# Side-chain changes in a nanobody against a CopG domain DNA-binding protein

A site that mixes carboxylates with exposed hydrocarbon poses a chemical problem: covering the nonpolar groups is favorable, but stripping water from the nearby charges is costly. The target, a CopG domain DNA-binding protein, presents such a site on its helices and an adjoining loop.

Target sequence: MSTSITLNLPDQLYRRAQNLAQLINRDINDILIEAINLSFIQTEDLSRVDSLSDQEVIRLTQLEMEPNQDERLSQLLEQQQAGLLNDTERGELWSLMQIYQTLLLQKAQGLNEAVHRGLIQPLSS

Starting nanobody sequence: QLQLVESGGGLVQAGGSMRLSCAASRNVALSMMGWHRQAPGKQRELVAKILNGVPYYADSVKGRFTISRDNTKNTVYLQMNSLKVEDTAVYYCAARKPLFAGDYWGQGTQVTVSS

Modelled complex:
């Protein structure tokens, strides 16, 4: 499911995004979506984790990928490994990888904060 | 369902070399992969692990063992050189998915180092 919006980009921002898209041979829209996703990760960064309750921090340490998304991600990675992805599937893989990376960062931030607060012990084995 | 199958074990003389392989039934590019071993009468211990191309080794095997992975084949390897009798153990492949509870283990492969 996706929603369409129209943006008026400042010329500087457009040129930077276009240059990057050409350099790595990706569509400019994908570059912009990735940058927006990374911005959300950064705004949910260490300072926000510092202000969370102990219960909220513990919930972050328990983050898991939804089983259906995990299975679909695994299937797409297997198809990529076999050289069998079509263009639609490449976009889907990119999107699922963004979700995975966001959850992994949030979980890592929660684990680090939980250890600092003494809510859990550092991983040792 | 991820399954791990070890191979390459057997009998080797002390000072010799052996390479273990672990084939995964699913893509493991996002997993931490590792080798553990269990000698008779002892607890299972970590031998080596690898995540994002960065290896870690137990002190007892540093300089002698090398872990590597080939994500195109979903396979992780343990190259064991300068083998000692105390390396005799059942060697287990393990995988851990960071956004999943629990670990996956293989059935094990016997490595026997004779003097």
């Amino acid at each position: 499911m996706s929603t369409s919006i129209t943006l008026n980009l400042p010329d500087q921002l457009y040129r930077r995004a276009q240059n990057l898209a050409q350099l790595i041979n990706r569509d400019i829209n994908d570059i912009l979506i990735e940058a927006i996703n990374l911005s959300f990760i950064q705004t949910e960064d260490l300072s926000r984790v510092d202000s969370l309750s102990d219960q909220e921090v513990i919930r972050l340490t328990q983050l898991e990928m939804e089983p259906n998304q995990d299975e679909r991600l695994s299937q797409l990675l297997e198809q990529q490994q076999a050289g069998l992805l079509n263009d639609t599937e490449r976009g889907e893989l990119w999107s699922l990888m963004q979700i995975y990376q966001t959850l992994l960062l949030q979980k890592a931030q929660g684990l680090n904060e939980a250890v600092h607060r003494g809510l859990i012990q550092p991983l040792s084995s | 369902q991820l399954q791990l199958v070890e191979s390459g074990g057997g009998l080797v003389q002390a000072g010799g070399s052996m390479r273990l392989s672990c084939a995964a039934s699913r893509n493991v590019a996002l997993s931490m992969m590792g080798w553990h071993r269990q000698a008779p009468g002892k607890q299972r211990e970590l031998v080596a692990k690898i995540l994002n191309g960065v290896p870690y080794y137990a002190d007892s095997v540093k300089g002698r063992f090398t872990i590597s992975r080939d994500n195109t084949k979903n396979t992780v390897y343990l190259q064991m050189n300068s083998l000692k009798v105390e390396d005799t153990a059942v060697y287990y492949c393990a995988a851990r998915k960071p956004l999943f509870a629990g670990d996956y283990w293989g059935q094990g492969t016997q490595v026997t180092v004779s003097s």

All structures, and the effect of every change, are inferred by computation rather than measured. Numbering is sequential along each chain and follows no antibody scheme. Each trial modifies the baseline, the best design so far, which is initially the starting nanobody.

## Polar contacts along the target helix

Trial 1 puts serine in place of Lys97, a CDR3 residue that forms a salt bridge with target Asp70. Relative to the baseline, the change sharply lowers predicted affinity. The variant cannot be placed reliably on the target, probably because serine has neither the charge nor the reach to pair with the carboxylate.

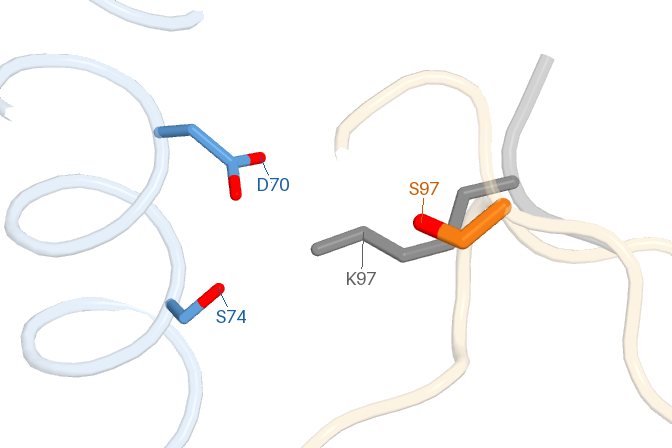
Serine (orange) in place of binder Lys97 (gray), with target Asp70 and Ser74 (blue). In every panel, a dashed line is a polar contact in that particular model; the description keeps to bonds found in a majority of the models.

Trial 2 puts aspartate in place of Asn27 in CDR1. The asparagine lies against target Leu77 and Glu78, with a backbone hydrogen bond to Glu78 and a hydrogen bond to Gln81. In predicted binding, the baseline has a large advantage. No dependable complex emerges, and repulsion between the new carboxylate and Glu78 may contribute.

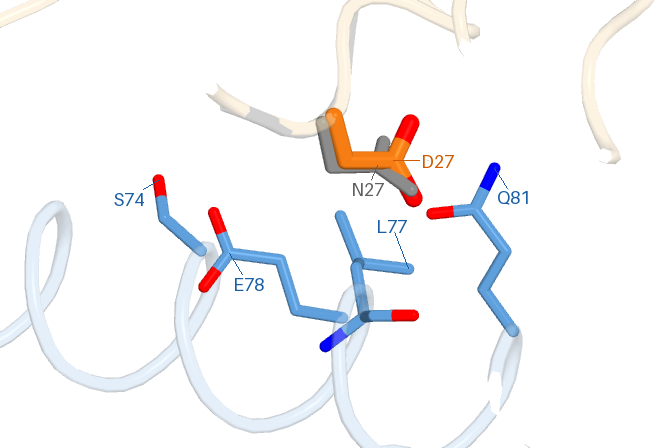
Aspartate in place of Asn27, with target Leu77, Glu78 and Gln81.

Trial 3 tests alanine in place of the same Asn27, removing the amide beside target Gln81. This yields a far looser predicted binder, again without a defined binding mode. Since alanine is neutral, repulsion cannot explain both results, and the position may need an uncharged polar group.

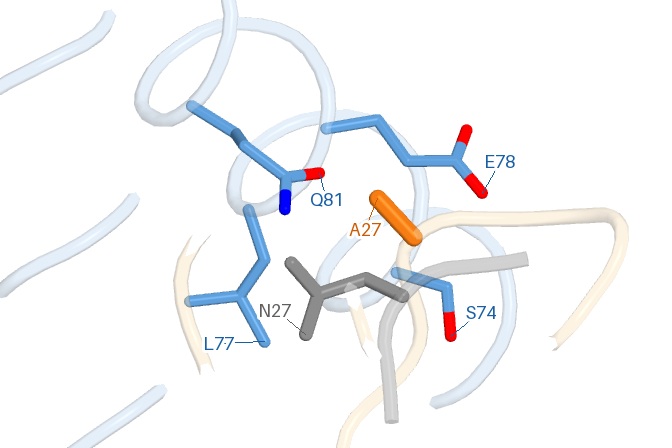
Alanine in place of Asn27, with target Leu77, Glu78 and Gln81.

## The loop edge and the helical face

Trial 4 introduces proline in place of Ala101, a CDR3 residue with a backbone hydrogen bond to target Glu64. Under this change, predicted affinity goes up, and the variant becomes the baseline. Proline rests against Glu64 without the hydrogen bond. Its ring restricts the backbone and may hold CDR3 in a shape suited to the target loop.

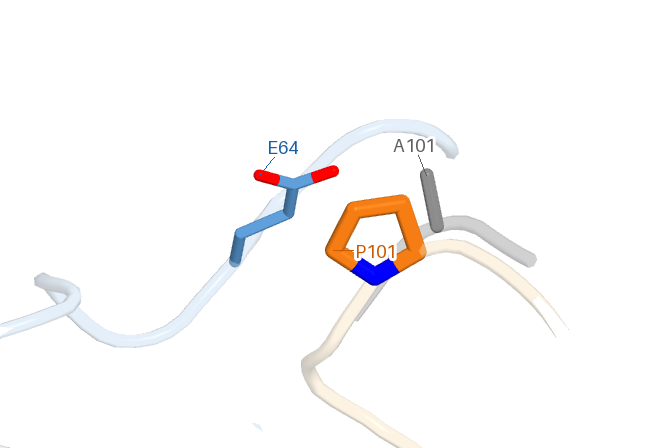
Proline in place of Ala101, with target Glu64.

Trial 5 places serine at the position of CDR1 Leu30, which sits among target Leu73, Leu77, Met97 and Tyr100. The predicted consequence is greatly weakened binding. The model finds no convincing arrangement, plausibly because a small hydroxyl side chain leaves this hydrophobic patch uncovered.

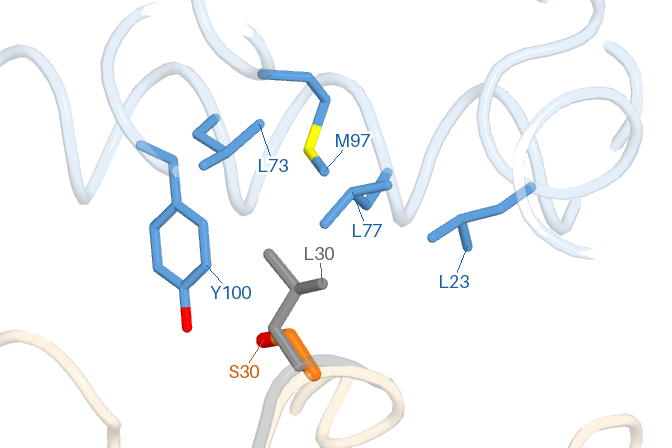
Serine in place of Leu30, with target Leu73, Leu77, Met97 and Tyr100.

Trial 6 puts leucine in place of the newly adopted Pro101, which touches target Glu64. Against the baseline, this lowers modelled affinity steeply. The new contacts are uncertain, but leucine both frees the backbone and adds bulk, and the position may favor a compact, constrained residue.

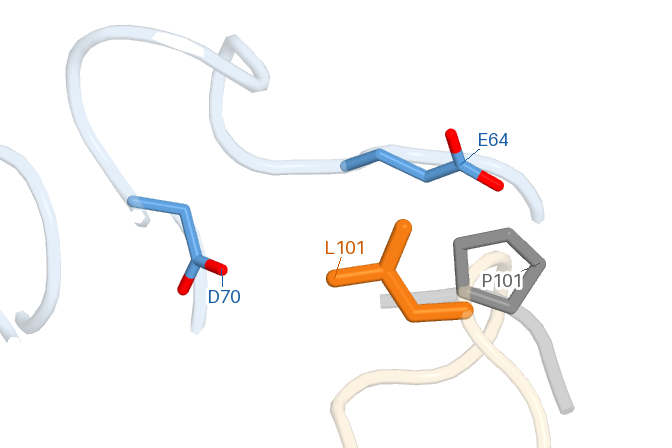
Leucine in place of Pro101, with target Glu64 and Asp70.

Trial 7 combines methionine in place of Leu30, on the hydrophobic patch, with histidine in place of Lys97, the partner of target Asp70. The predicted advantage lies heavily with the baseline, and the variant has no settled orientation. Histidine is shorter than lysine and mostly neutral, while methionine is more flexible than leucine. Either could be responsible.

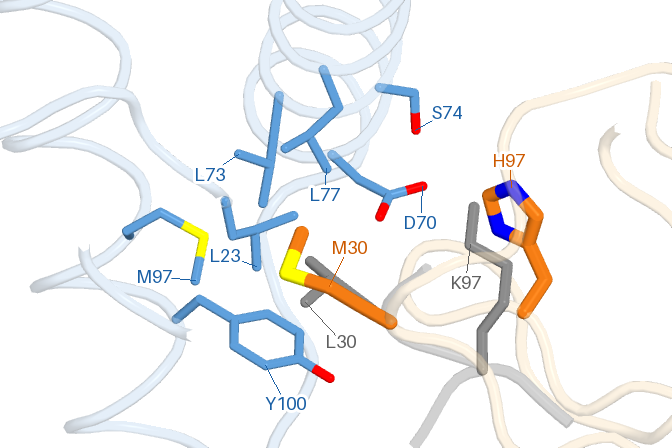
Methionine and histidine in place of Leu30 and Lys97, with target Asp70, Leu73, Leu77 and Met97.

Trial 8 puts tyrosine in place of Arg26, a CDR1 residue that forms salt bridges with target Glu71 and Glu78 and lies along the latter. The change yields a much looser binder in the prediction. No trustworthy complex is obtained, which suggests that an aromatic ring cannot substitute for positive charge beside these glutamates.

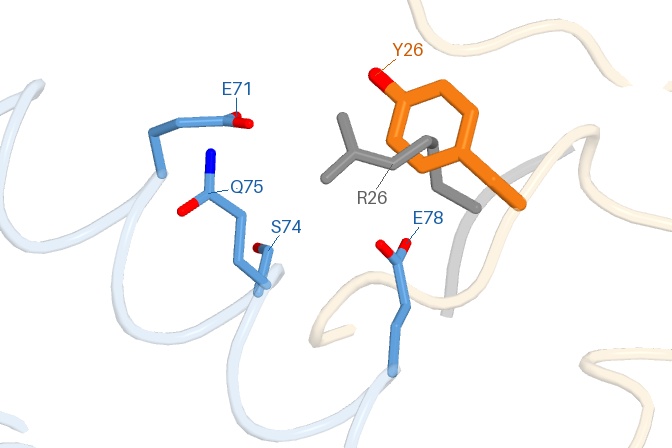
Tyrosine in place of Arg26, with target Glu71, Ser74, Gln75 and Glu78.

Trial 9 pairs phenylalanine in place of Leu30, on the hydrophobic patch, with asparagine in place of Arg96, a CDR3 residue that only grazes target Ser125. Under these changes, computed affinity falls steeply, and the contacts cannot be assigned. The ring may be too bulky for the patch, although losing the arginine could also disturb CDR3 or weaken attraction to the acidic site.

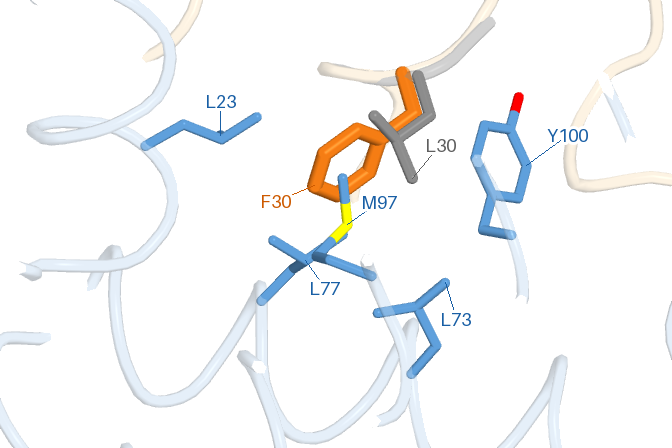
Phenylalanine in place of Leu30, with target Leu73, Leu77, Met97 and Tyr100.

## The CDR3 tip between loop and helix

Trial 10 puts isoleucine in place of Leu30, on the hydrophobic patch, and alanine in place of Leu99. In CDR3, Leu99 nestles among target Glu64, Met65, Tyr100, Leu103, Leu104 and Lys107, and shares a main-chain hydrogen bond with Met65. The expected consequence is much weaker binding. No reliable geometry results. Alanine would give up considerable nonpolar contact, but its effect cannot be separated from that of isoleucine.

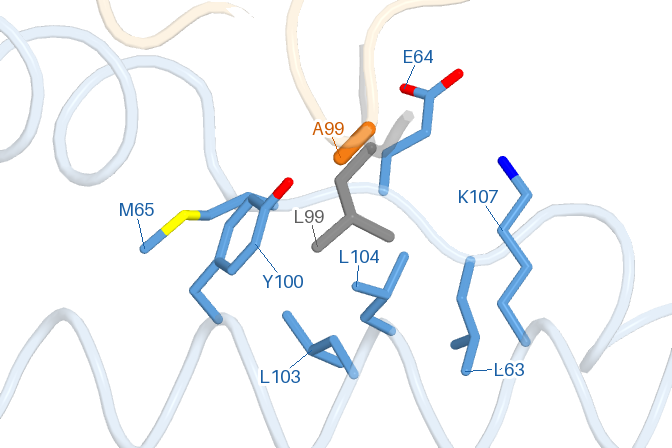
Alanine in place of Leu99, with target Met65, Tyr100, Leu103 and Leu104.

Trial 11 tests valine alone in place of Leu99, in the same pocket. Compared with the baseline, it lowers predicted affinity. Valine keeps the main-chain bond to target Met65 and still touches Tyr100, Leu103, Leu104 and Lys107, but loses the packing against Glu64 and Met65. Binder Lys97 gains a hydrogen bond to target Ser74, which does not compensate. Valine seems too short to span the gap from helix to loop.

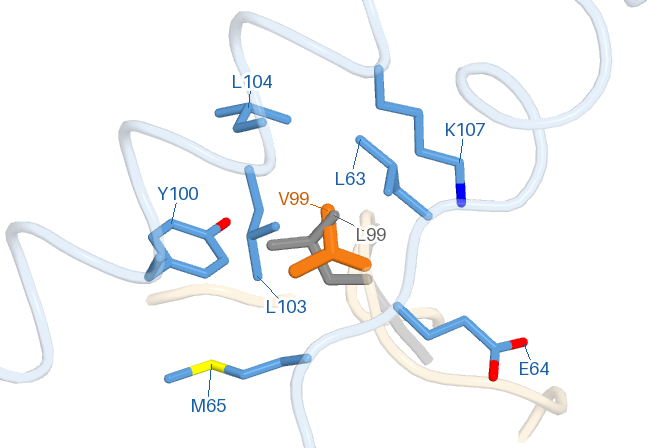
Valine in place of Leu99, with target Glu64, Met65, Tyr100, Leu103, Leu104 and Lys107.

Trial 12 joins isoleucine in place of Leu30 with glutamine in place of Pro98. This CDR3 proline contacts target Leu104 and makes a backbone hydrogen bond to Lys107. The computed comparison strongly favors the baseline, and the variant's placement is unresolved. Glutamine may loosen the CDR3 turn, or β-branched isoleucine may fit the hydrophobic patch poorly.

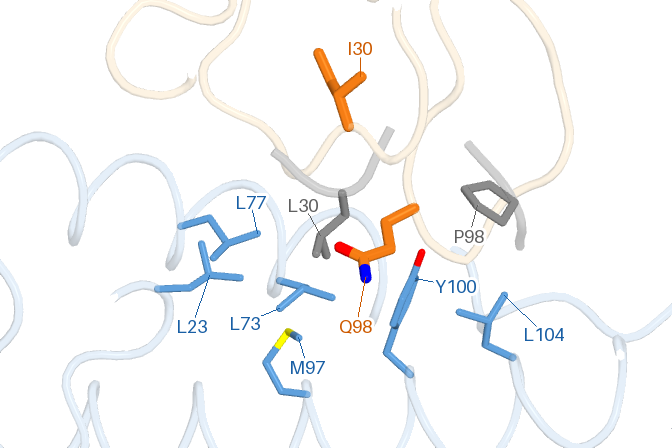
Isoleucine and glutamine in place of Leu30 and Pro98, with target Leu73, Leu77, Tyr100 and Leu104.

Trial 13 combines valine in place of Leu99, in the pocket, with methionine in place of Pro101, beside target Glu64. Together they yield a far looser predicted binder, with no credible bound structure. Valine alone costs less, so the methionine probably adds to the damage, consistent with the result for leucine at position 101.

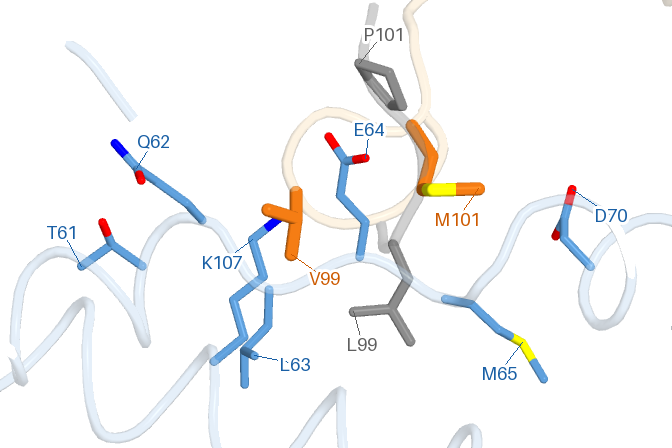
Valine and methionine in place of Leu99 and Pro101, with target Glu64, Met65, Asp70 and Lys107.

## The acidic rim and adjoining nonpolar surfaces

Trial 14 puts threonine in place of Asn27, which contacts target Leu77, Glu78 and Gln81, and glutamate in place of Met32, a CDR1 residue with no persistent target contact. Under this pair, predicted affinity rises, and both changes enter the baseline.

Thr27 lies against target Ser74 and Glu78 and keeps the backbone hydrogen bond to Glu78, but lacks the contacts with Leu77 and Gln81. Binder Glu32 makes no lasting contact. Framework Asn71 and Asn74 lose their hydrogen bonds to target Gln81, and binder Arg26 loses its packing against Glu78. These contacts do not explain the gain, and neither change can be credited alone, although threonine fits the idea of a neutral polar residue at position 27.

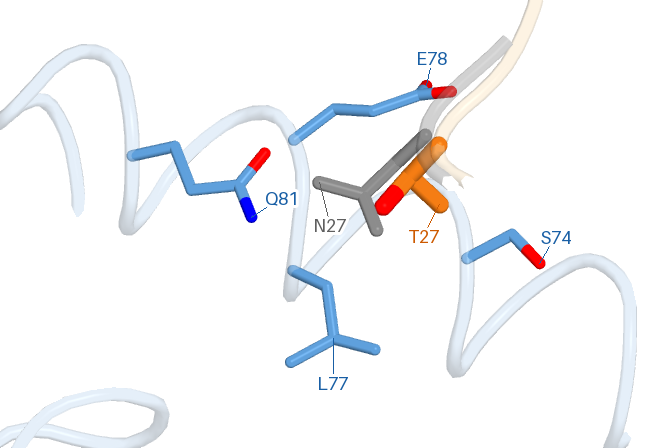
Threonine in place of Asn27, with target Ser74, Leu77, Glu78 and Gln81.

Trial 15 introduces arginine in place of Phe100, a CDR3 residue whose ring rests on target Asp70. The modelled consequence is stronger binding, and the change is carried forward. Arg100 forms a salt bridge with target Glu64, donates a hydrogen bond to the Met65 backbone, and lies along Pro67 and Asp70. Binder Arg26 also regains its packing against Glu78. Arginine probably suits this acidic loop because it keeps surface contact while adding polar interactions that a phenyl ring cannot offer.

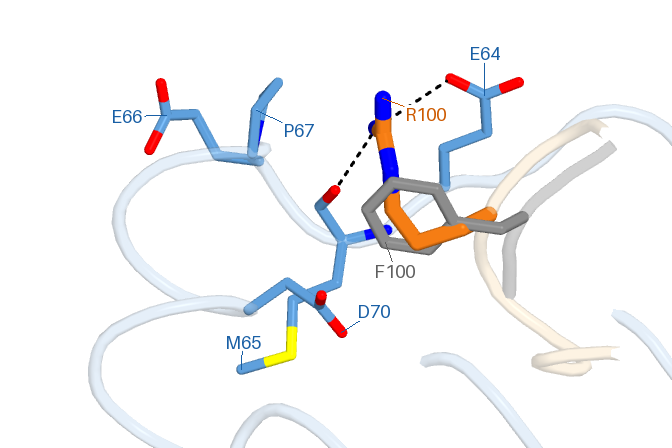
Arginine in place of Phe100, with target Glu64, Met65, Pro67 and Asp70.

Trial 16 puts arginine in place of Leu99, in the pocket beside target Leu103, and tryptophan in place of Arg100, the partner of target Glu64. Relative to the baseline, the pair greatly lowers predicted affinity. No well-defined complex remains. Likely causes, not separated here, are a charge forced into a largely nonpolar pocket and the loss of the neighboring salt bridge.

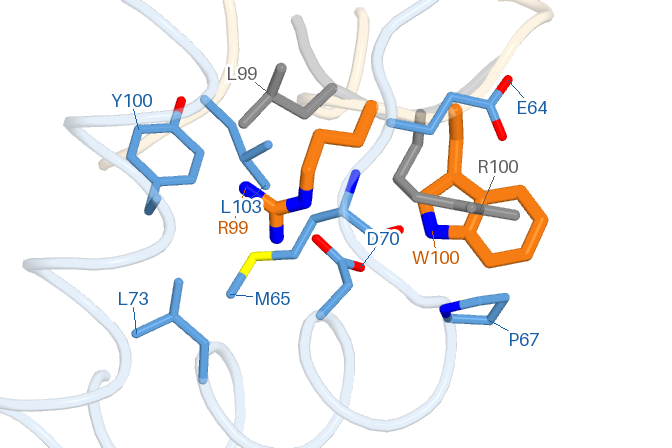
Arginine and tryptophan in place of Leu99 and Arg100, with target Glu64, Met65, Asp70 and Leu103.

Trial 17 combines isoleucine in place of Leu30, on the hydrophobic patch, with leucine in place of Lys97, opposite target Asp70. The baseline holds a wide advantage in predicted binding, and the variant cannot be positioned with confidence. Loss of the salt bridge would fit the other results at position 97, but isoleucine is never tested alone and may share the responsibility.

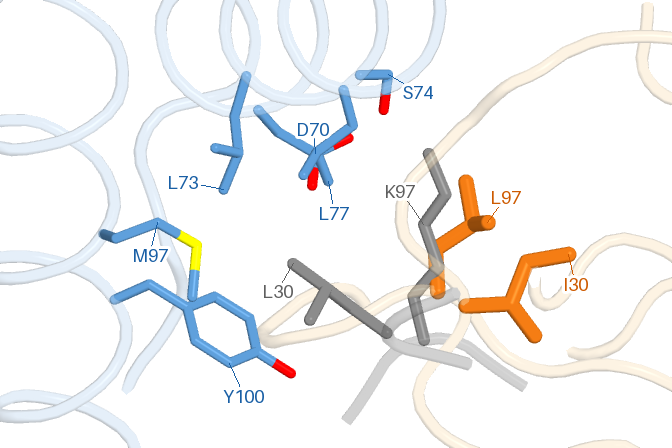
Isoleucine and leucine in place of Leu30 and Lys97, with target Asp70, Leu73, Leu77 and Met97.

## The interface as a whole

The best design is that of trial 15, which carries Thr27, Glu32, Arg100 and Pro101. It is predicted to bind far better than the starting nanobody, and its interface is modelled with confidence. In this model, binder Thr27 and Asn71 do form hydrogen bonds to target Gln81, and CDR2 Tyr56 touches target Ser125.

Final sequence: QLQLVESGGGLVQAGGSMRLSCAASRTVALSEMGWHRQAPGKQRELVAKILNGVPYYADSVKGRFTISRDNTKNTVYLQMNSLKVEDTAVYYCAARKPLRPGDYWGQGTQVTVSS

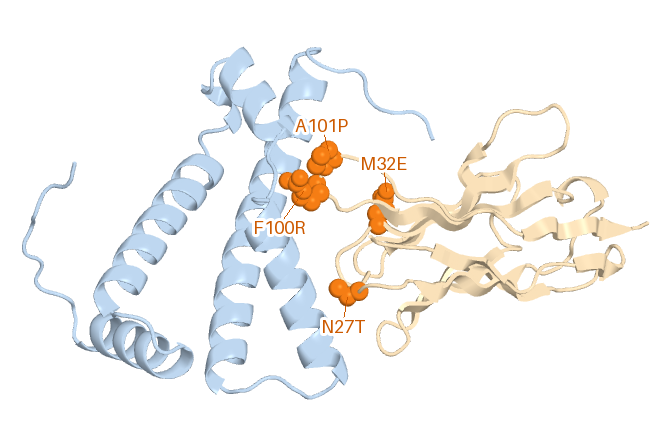
The final complex, with the target in pale blue, the binder in pale orange, and side chains that differ from the start as orange spheres.

The predictions favor a binder whose CDR1 and CDR3 set nonpolar anchors among positive charges. Leucine is preferred at position 30, on the patch around target Leu73 and Leu77, and at position 99, where it reaches from helix to loop. Basic side chains meet the target's acids: Arg26 at Glu71 and Glu78, Lys97 at Asp70, and Arg100 at Glu64. A small, neutral polar residue suits position 27, and proline suits position 101. The support for Pro98 and Glu32 is weaker, since each is examined only in a paired change.

The changes to avoid are those that remove a paired positive charge, put aspartate or alanine at position 27, shorten or add polarity to either leucine, or replace Pro101 with a long, flexible side chain. Other hydrophobic residues at position 30 also warrant caution, because every variant containing one is predicted to bind much less well, although each carries a second change.